Client: The target is the rhodanese domain of the M-phase inducer phosphatase from Schizosaccharomyces pombe, and the binder is a 70-residue minibinder.

Target sequence: IFDKCIIIDCRFEYEYLGGHISTAVNLNTKQAIVDAFLSKPLTHRVALVFHCEHSAHRAPHLALHFRNTDRRMNSHRYPFLYYPEVYILHGGYKSFYENHKNRCD

Starting design: GIYISKIFDPNEDLPEVKEYLKGASEYNIRIIKDDDGKVFMIITLNGPLSDAQKAIIEVLEEIAEEEANQ

Predicted structure:
Amino acid sequence: IFDKCIIIDCRFEYEYLGGHISTAVNLNTKQAIVDAFLSKPLTHRVALVFHCEHSAHRAPHLALHFRNTDRRMNSHRYPFLYYPEVYILHGGYKSFYENHKNRCD
Amino acid sequence: GIYISKIFDPNEDLPEVKEYLKGASEYNIRIIKDDDGKVFMIITLNGPLSDAQKAIIEVLEEIAEEEANQ
């Protein structure tokens, strides 16, 4: 399965600094995401979970770019990918926060 | 609840899509295009969840519980 789950907050820095999922890293450009994970790929298996505020636009596009870049880097050894487990948090930070606020009450 | 979706290339990932949907009773597929016009699928399982989805959701729920205790 996988050894670790890494949460990628694709929002702008001011949004991230205003409140974020506690373990999330803020990476909000195509280059930043590629540099973080594909320039020197991790050796253990990780699941990457992308999100933005609602996960409607920014997170899907960044995750897609990342997946395409991973495939291009590994086209010579198809079907291998450095990161075969790429996911999107549905509803984004807003949904995550609202769900847990309600549960805590 | 917490829901996660997975991105698939419909031309390259068909076996993975079949495995991901194995046993699923309800799912939602969203189509997106990259900047070059290439089409991808984003698939959200409404249930039953895969083992990978269960594991990821457990991590997210644990994080939320720890934040609630602060």

How does the binder sit?

Consultant: Its first strand pairs with the target's backbone at Ile88. Its second helix covers target Phe2, Cys5, Ile7 and Phe96, its other strands meet the target helix around Leu64, and its acidic residues reach target Lys30, Arg67 and Arg71. All structures and binding effects here, however plausible, are computed rather than measured.

Client: What does the first trial, I7W, I32F and I56M, do?

Consultant: It is expected to reduce affinity greatly. Binder Trp7 trades isoleucine's contacts with target Ala63 and Ile88 for Arg67 and Val86. Binder Phe32 loses target Leu64, and binder Met56 exchanges target Ala47 for Val49. Tryptophan may be too bulky here, but no replacement is isolated.

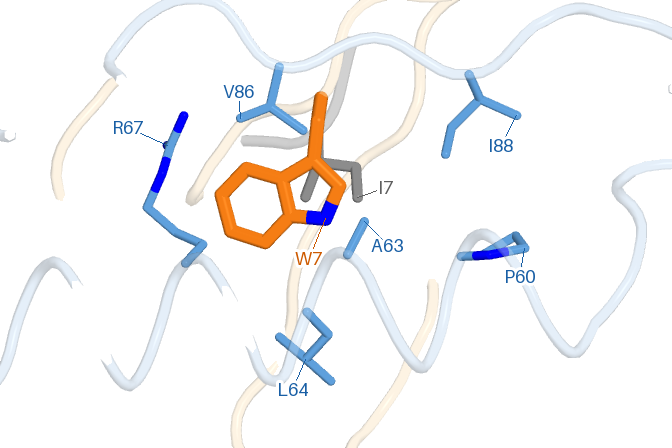
I7W, with the old side chain gray, the new one orange, and target residues including Ala63, Leu64 and Ile88 blue. Each close-up shows one of several predicted models, with close polar atoms joined by dashes; the text goes by what most predictions agree on, which may be fewer bonds.

Client: And S5I with I32L?

Consultant: The modelled interaction is about as strong as before. Binder Ile5 keeps serine's backbone hydrogen bond to target Ile88 and adds side-chain contact with Ile88 and His90. Binder Leu32 holds target Leu64 but loses Pro60, so gains and losses may cancel.

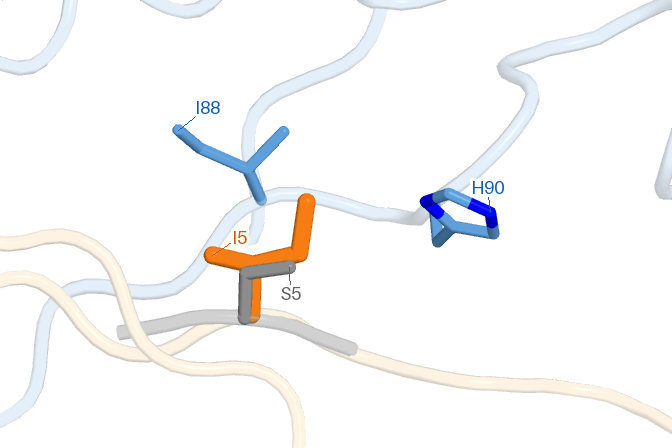
S5I beside target Ile88 and His90.

Client: What about I4K and I63V?

Consultant: The modelled interaction gets much weaker. Originally, binder Ile4 lies against target Tyr87 and Leu89, and binder Ile63 against target Ile21 and Thr23. The variant cannot be placed reliably, so its contacts are unknown, though a charge at binder position 4 plausibly suits that nonpolar patch poorly.

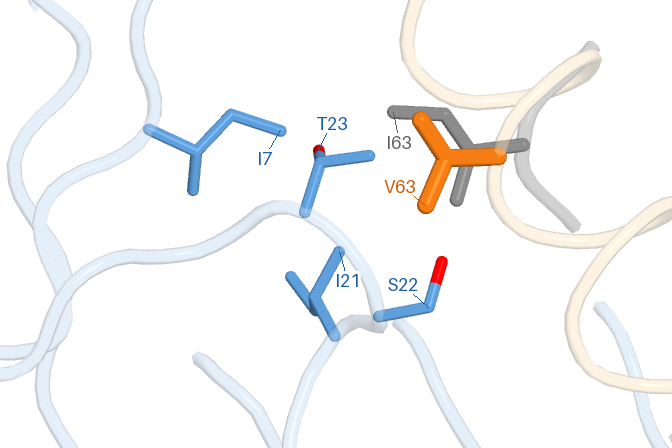
I63V with target Ile7, Ile21, Ser22 and Thr23.

Client: How do K33I and D35N fare?

Consultant: Predicted affinity hardly moves, so the starting design stays. Binder Lys33 only grazed the target, while binder Asp35 formed a salt bridge with target Lys30. Neither new residue makes lasting contact, suggesting that this bridge is dispensable.

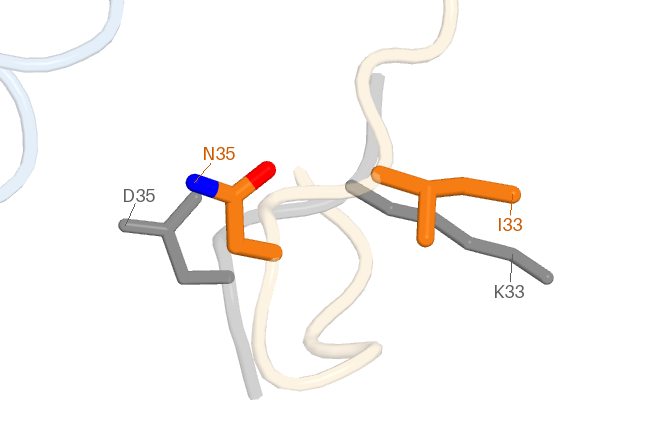
D35N and K33I, with the old binder laid onto the new pose.

Client: What happens with I32E and D51P?

Consultant: They are expected to enhance affinity, and both enter the best design so far. Binder Glu32 largely gives up isoleucine's contacts with target Pro60 and Leu64, and binder Pro51 loses aspartate's faint touch on target Ile1. Elsewhere, binder Ile7 gains a backbone hydrogen bond with target Val86, and binder Asp35 a hydrogen bond to target His61. Extended strand pairing could explain the gain, or proline may steady the start of the second helix.

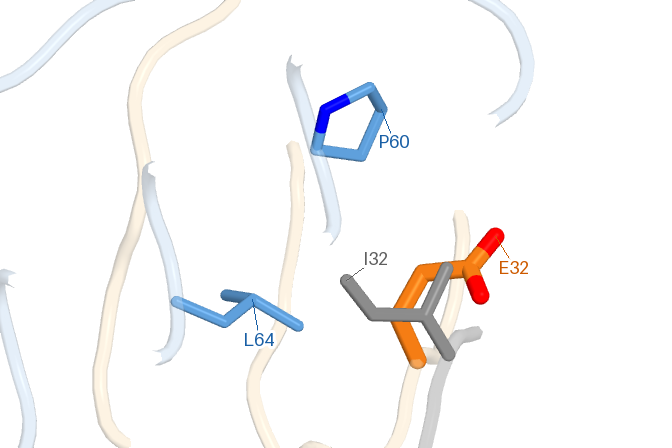
I32E near target Pro60 and Leu64.

Client: From that design, what about A52W and A64Y?

Consultant: Affinity is expected to stay much the same, so neither is kept. Binder Trp52 reaches beyond target Phe2 to Ile1, Arg45, Ala47 and Glu85, while binder Tyr64 adds target Tyr97 to Phe96 and His100. Covering more surface brings no evident benefit here.

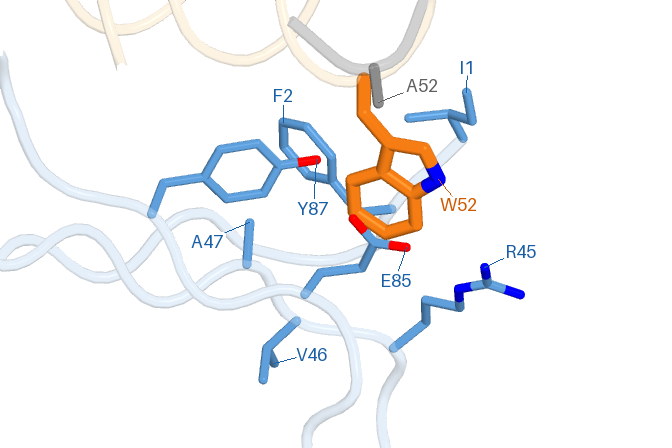
A52W among target residues including Phe2, Arg45, Ala47 and Glu85.

Client: And I4F, D35E and A68W?

Consultant: This trial is expected to reduce affinity. Binder Phe4 adds target Val49 to Tyr87 and Leu89, binder Glu35 keeps the bridge to target Lys30, and binder Trp68 finds no stable partner. However, binder Ile7 loses its bond to target Val86, and binder Ile42 leaves target Ile88. The larger ring at position 4 may disturb the strand pairing.

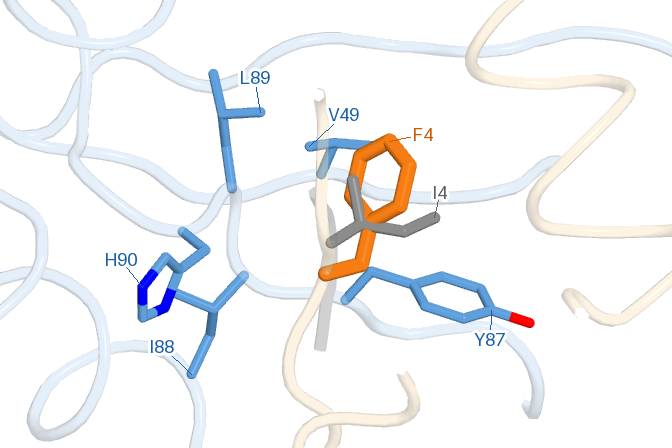
I4F with target residues including Val49, Tyr87 and Leu89.

Client: What do Y3K and A68E do?

Consultant: They leave the modelled interaction essentially unchanged. Binder Lys3, like tyrosine, rests against target His90 and bonds to it through the backbone, which needs no aromatic ring. Binder position 68 stays peripheral, brushing target His100 instead of Cys104.

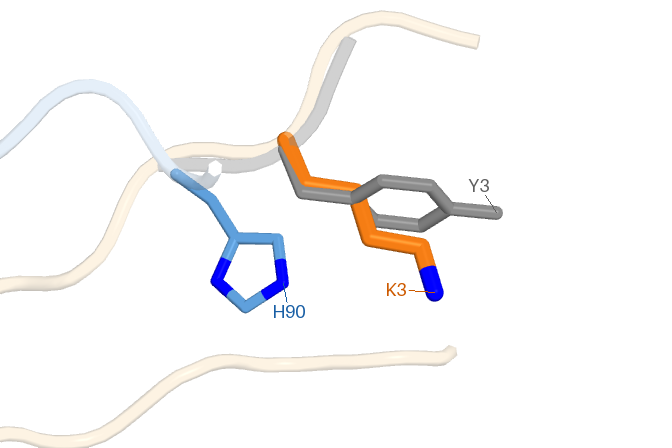
Y3K beside target His90.

Client: How about I63A with N69S?

Consultant: No real change in affinity is predicted. Binder Ala63 only skims target Ile21 and Thr23, where isoleucine sat closely, and binder position 69 remains off the interface. This tolerance of a smaller side chain points to I4K as the likelier cause of the earlier loss with I63V.

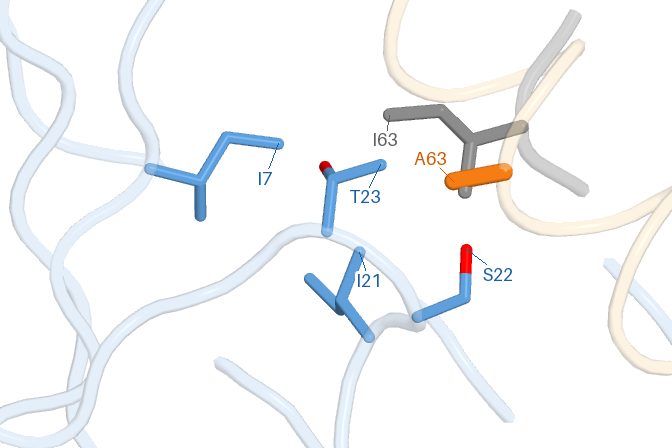
I63A facing target Ile7, Ile21, Ser22 and Thr23.

Client: And S5I, I63W and N69E?

Consultant: A large reduction in affinity is expected. Binder Trp63 keeps target Thr23 but shifts from Ile21 to the target's Ile7, and the backbone bond to target Val86 disappears. Binder Ile5, tolerated earlier, still pairs with target Ile88, and binder Glu69 stays clear. Crowding by tryptophan therefore seems the likeliest cause.

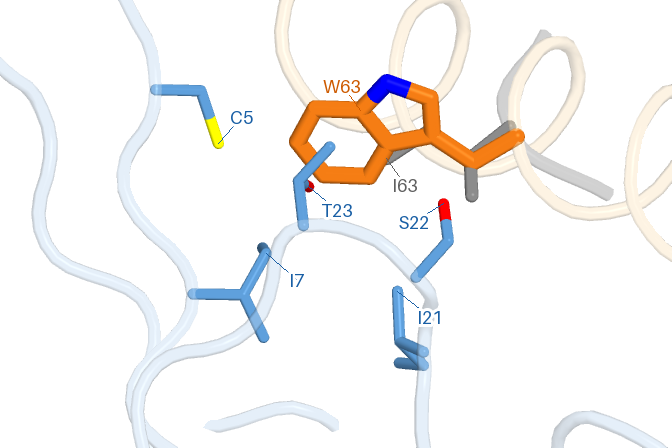
I63W with target residues including Ile7, Ile21 and Thr23.

Client: What comes of D13A and E65K?

Consultant: The modelled interaction gets weaker. Binder Ala13 cannot form aspartate's salt bridge with target Arg67, and binder Asp34 and Phe40 both lose target Asn68. Binder position 65 has no regular partner either way, so the missing carboxylate at position 13 is probably responsible.

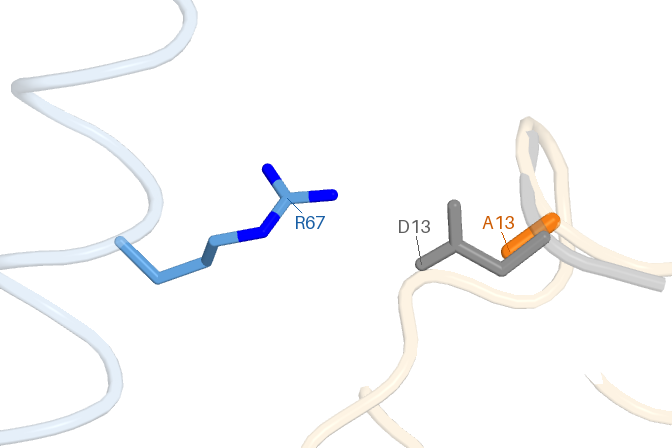
D13A opposite target Arg67.

Client: What about Y3F, R30E and L60K?

Consultant: These are expected to reduce affinity sharply. Binder Leu60 nestled against target Ile7 and Phe96, whereas Lys60 abandons them for a hydrogen bond with target Arg103. Binder Phe3 preserves the contacts with target His90, and binder Glu30 loses only glancing ones. Putting a charge at a hydrophobic anchor is the most plausible cost.

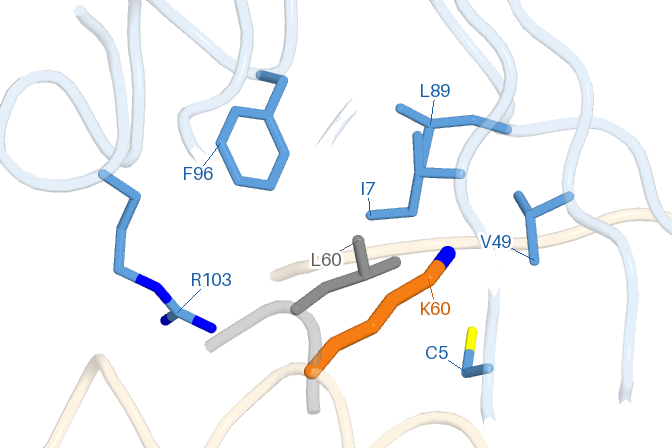
L60K with target residues including Ile7, Phe96 and Arg103.

Client: How do Y3K, S5M and L14K fare?

Consultant: The modelled interaction gets stronger, making this the best design so far. Binder Met5 keeps serine's backbone bond and adds side-chain contact with target Ile88 and His90. Binder Lys3 retains target His90, and binder position 14 stays outside the interface. Methionine's extra packing may help, but isoleucine made similar contacts without a gain, so the credit belongs to the set.

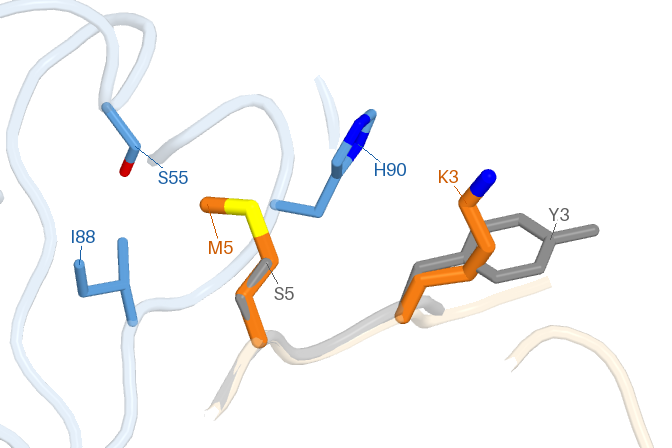
S5M and Y3K near target Ser55, Ile88 and His90.

Client: From there, what do M5S, R30L and N46S do?

Consultant: They are expected to reduce affinity. Binder Ser5 keeps the backbone bond but loses methionine's contact with target Ile88 and His90. Binder Leu30 drops a slight touch on target Pro60, and binder position 46 remains uninvolved. The lost packing may contribute, though the other replacements could matter too.

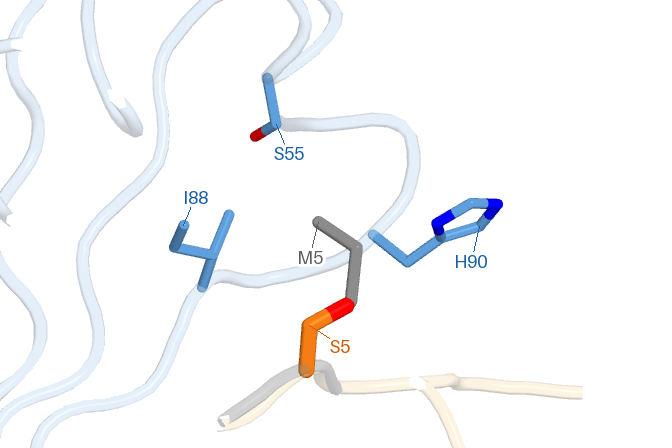
M5S beside target Ser55, Ile88 and His90.

Client: And E19K with I31E?

Consultant: Modelled affinity holds about level. Neither binder position engages the target consistently, before or after, which may be why their changed charges matter little.

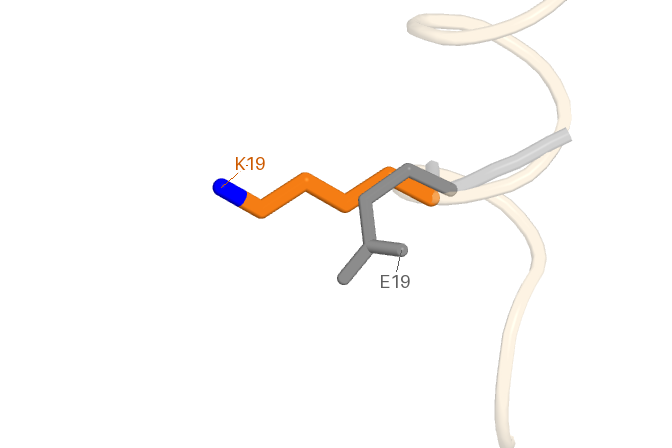
E19K, with no target residue close enough to be drawn.

Client: What about M5S with G47A?

Consultant: The modelled interaction stays roughly as strong, and the best design so far keeps Met5. Binder Ser5 again loses the packing against target Ile88 and His90, while binder position 47 stays out of contact. Unless alanine compensates, methionine is not essential, which weakens the case for blaming M5S alone when it came with R30L and N46S.

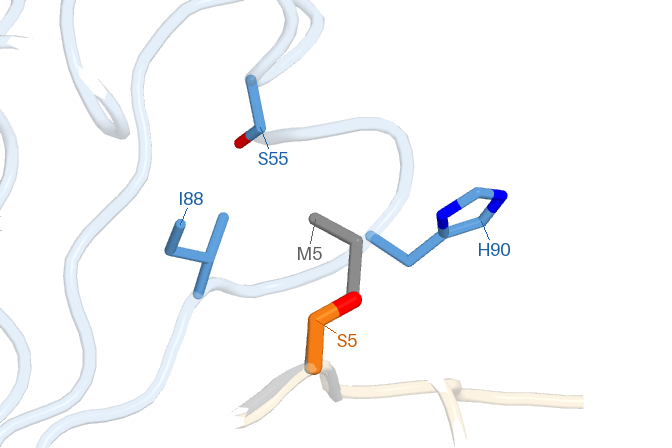
M5S with target Ser55, Ile88 and His90.

Client: And M5S, F40Q and E67S?

Consultant: Here the modelled interaction weakens. Binder Phe40 spanned target Leu64, Arg67 and Asn68, but glutamine retains only Leu64. Binder Ser67 loses glutamate's hydrogen bond to the backbone of target Ser22, probably being too short. Since losing methionine's packing can be tolerated, these replacements are the likelier causes, though they cannot be separated.

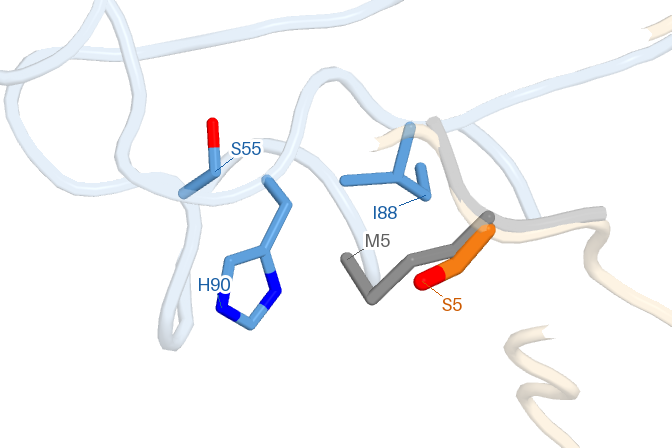
M5S near target Ser55, Ile88 and His90.

Client: What happens with V59Y and L60I?

Consultant: Little difference in affinity is expected. Binder Tyr59 keeps target Cys5, reaches target Ile7 and hydrogen-bonds to target Thr23. Binder Ile60 holds target Phe96 but loses Ile7, so the tyrosine may cover what its neighbour gives up.

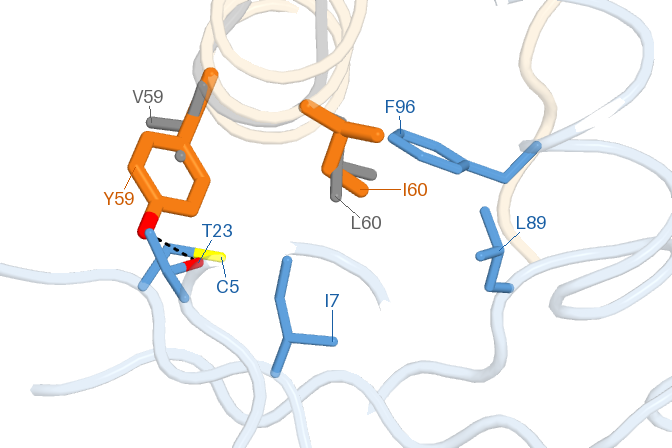
L60I and V59Y with target Cys5, Ile7, Thr23, Leu89 and Phe96.

Client: How about I4Y, K33Q and V59K?

Consultant: The modelled interaction becomes far weaker. Binder Lys59 moves from target Cys5 to Phe2, binder Ile56 loses target Cys5 and Ala47, and binder Leu60 loses target Ile7. Binder Tyr4 adds target Val49, as phenylalanine did, while binder Gln33 loses only a marginal contact. Both the charge and the ring could be unsettling the hydrophobic interface.

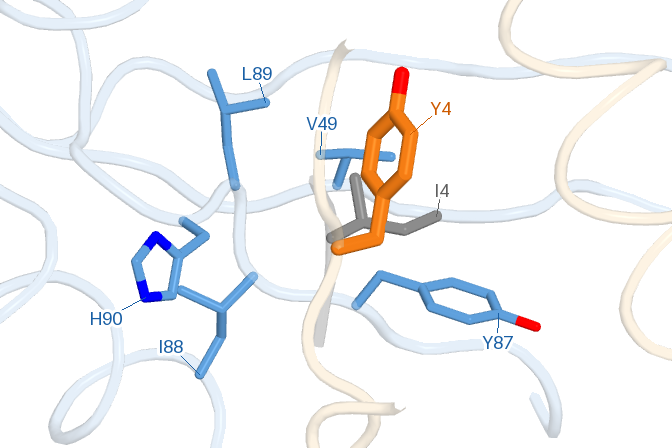
I4Y beside target residues including Val49, Tyr87 and Leu89.

Client: Which design is best overall?

Consultant: The one carrying Y3K, S5M, L14K, I32E and D51P. Together they are expected to enhance affinity greatly over the start, and the interface is predicted with confidence.

Final design: GIKIMKIFDPNEDKPEVKEYLKGASEYNIRIEKDDDGKVFMIITLNGPLSPAQKAIIEVLEEIAEEEANQ

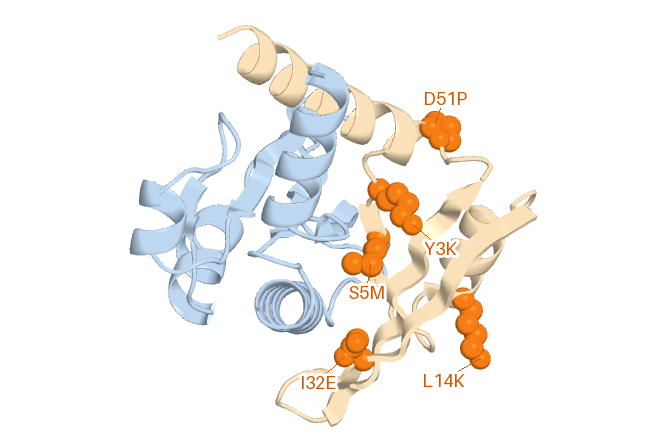
The whole final complex, with the target pale blue, the binder pale orange and side chains that differ from the start as orange spheres.

Client: So what does this target want from a binder?

Consultant: The predictions favor backbone pairing of binder positions 3, 5 and 7 with target His90, Ile88 and Val86. Side chains at 3 and 5 can vary, while isoleucine is favored at 4 and 7. They also favor a nonpolar helix face, with binder Ile56, Val59 and Leu60 over target Phe2, Cys5, Ile7 and Phe96, and an aromatic binder Phe40 against target Leu64. Around that core, binder Glu12 and Asp13 complement target Arg71 and Arg67, and binder Glu67 reaches target Ser22.

Because the replacements came in groups, the cautions are inferences. In the binder, the predictions disfavor lysine at 4, 59 or 60, bulky rings at 4, 7 or 63, and loss of the acid at 13. Extra contacts alone do not promise higher modelled affinity, so preserving the paired strand and hydrophobic fit comes first.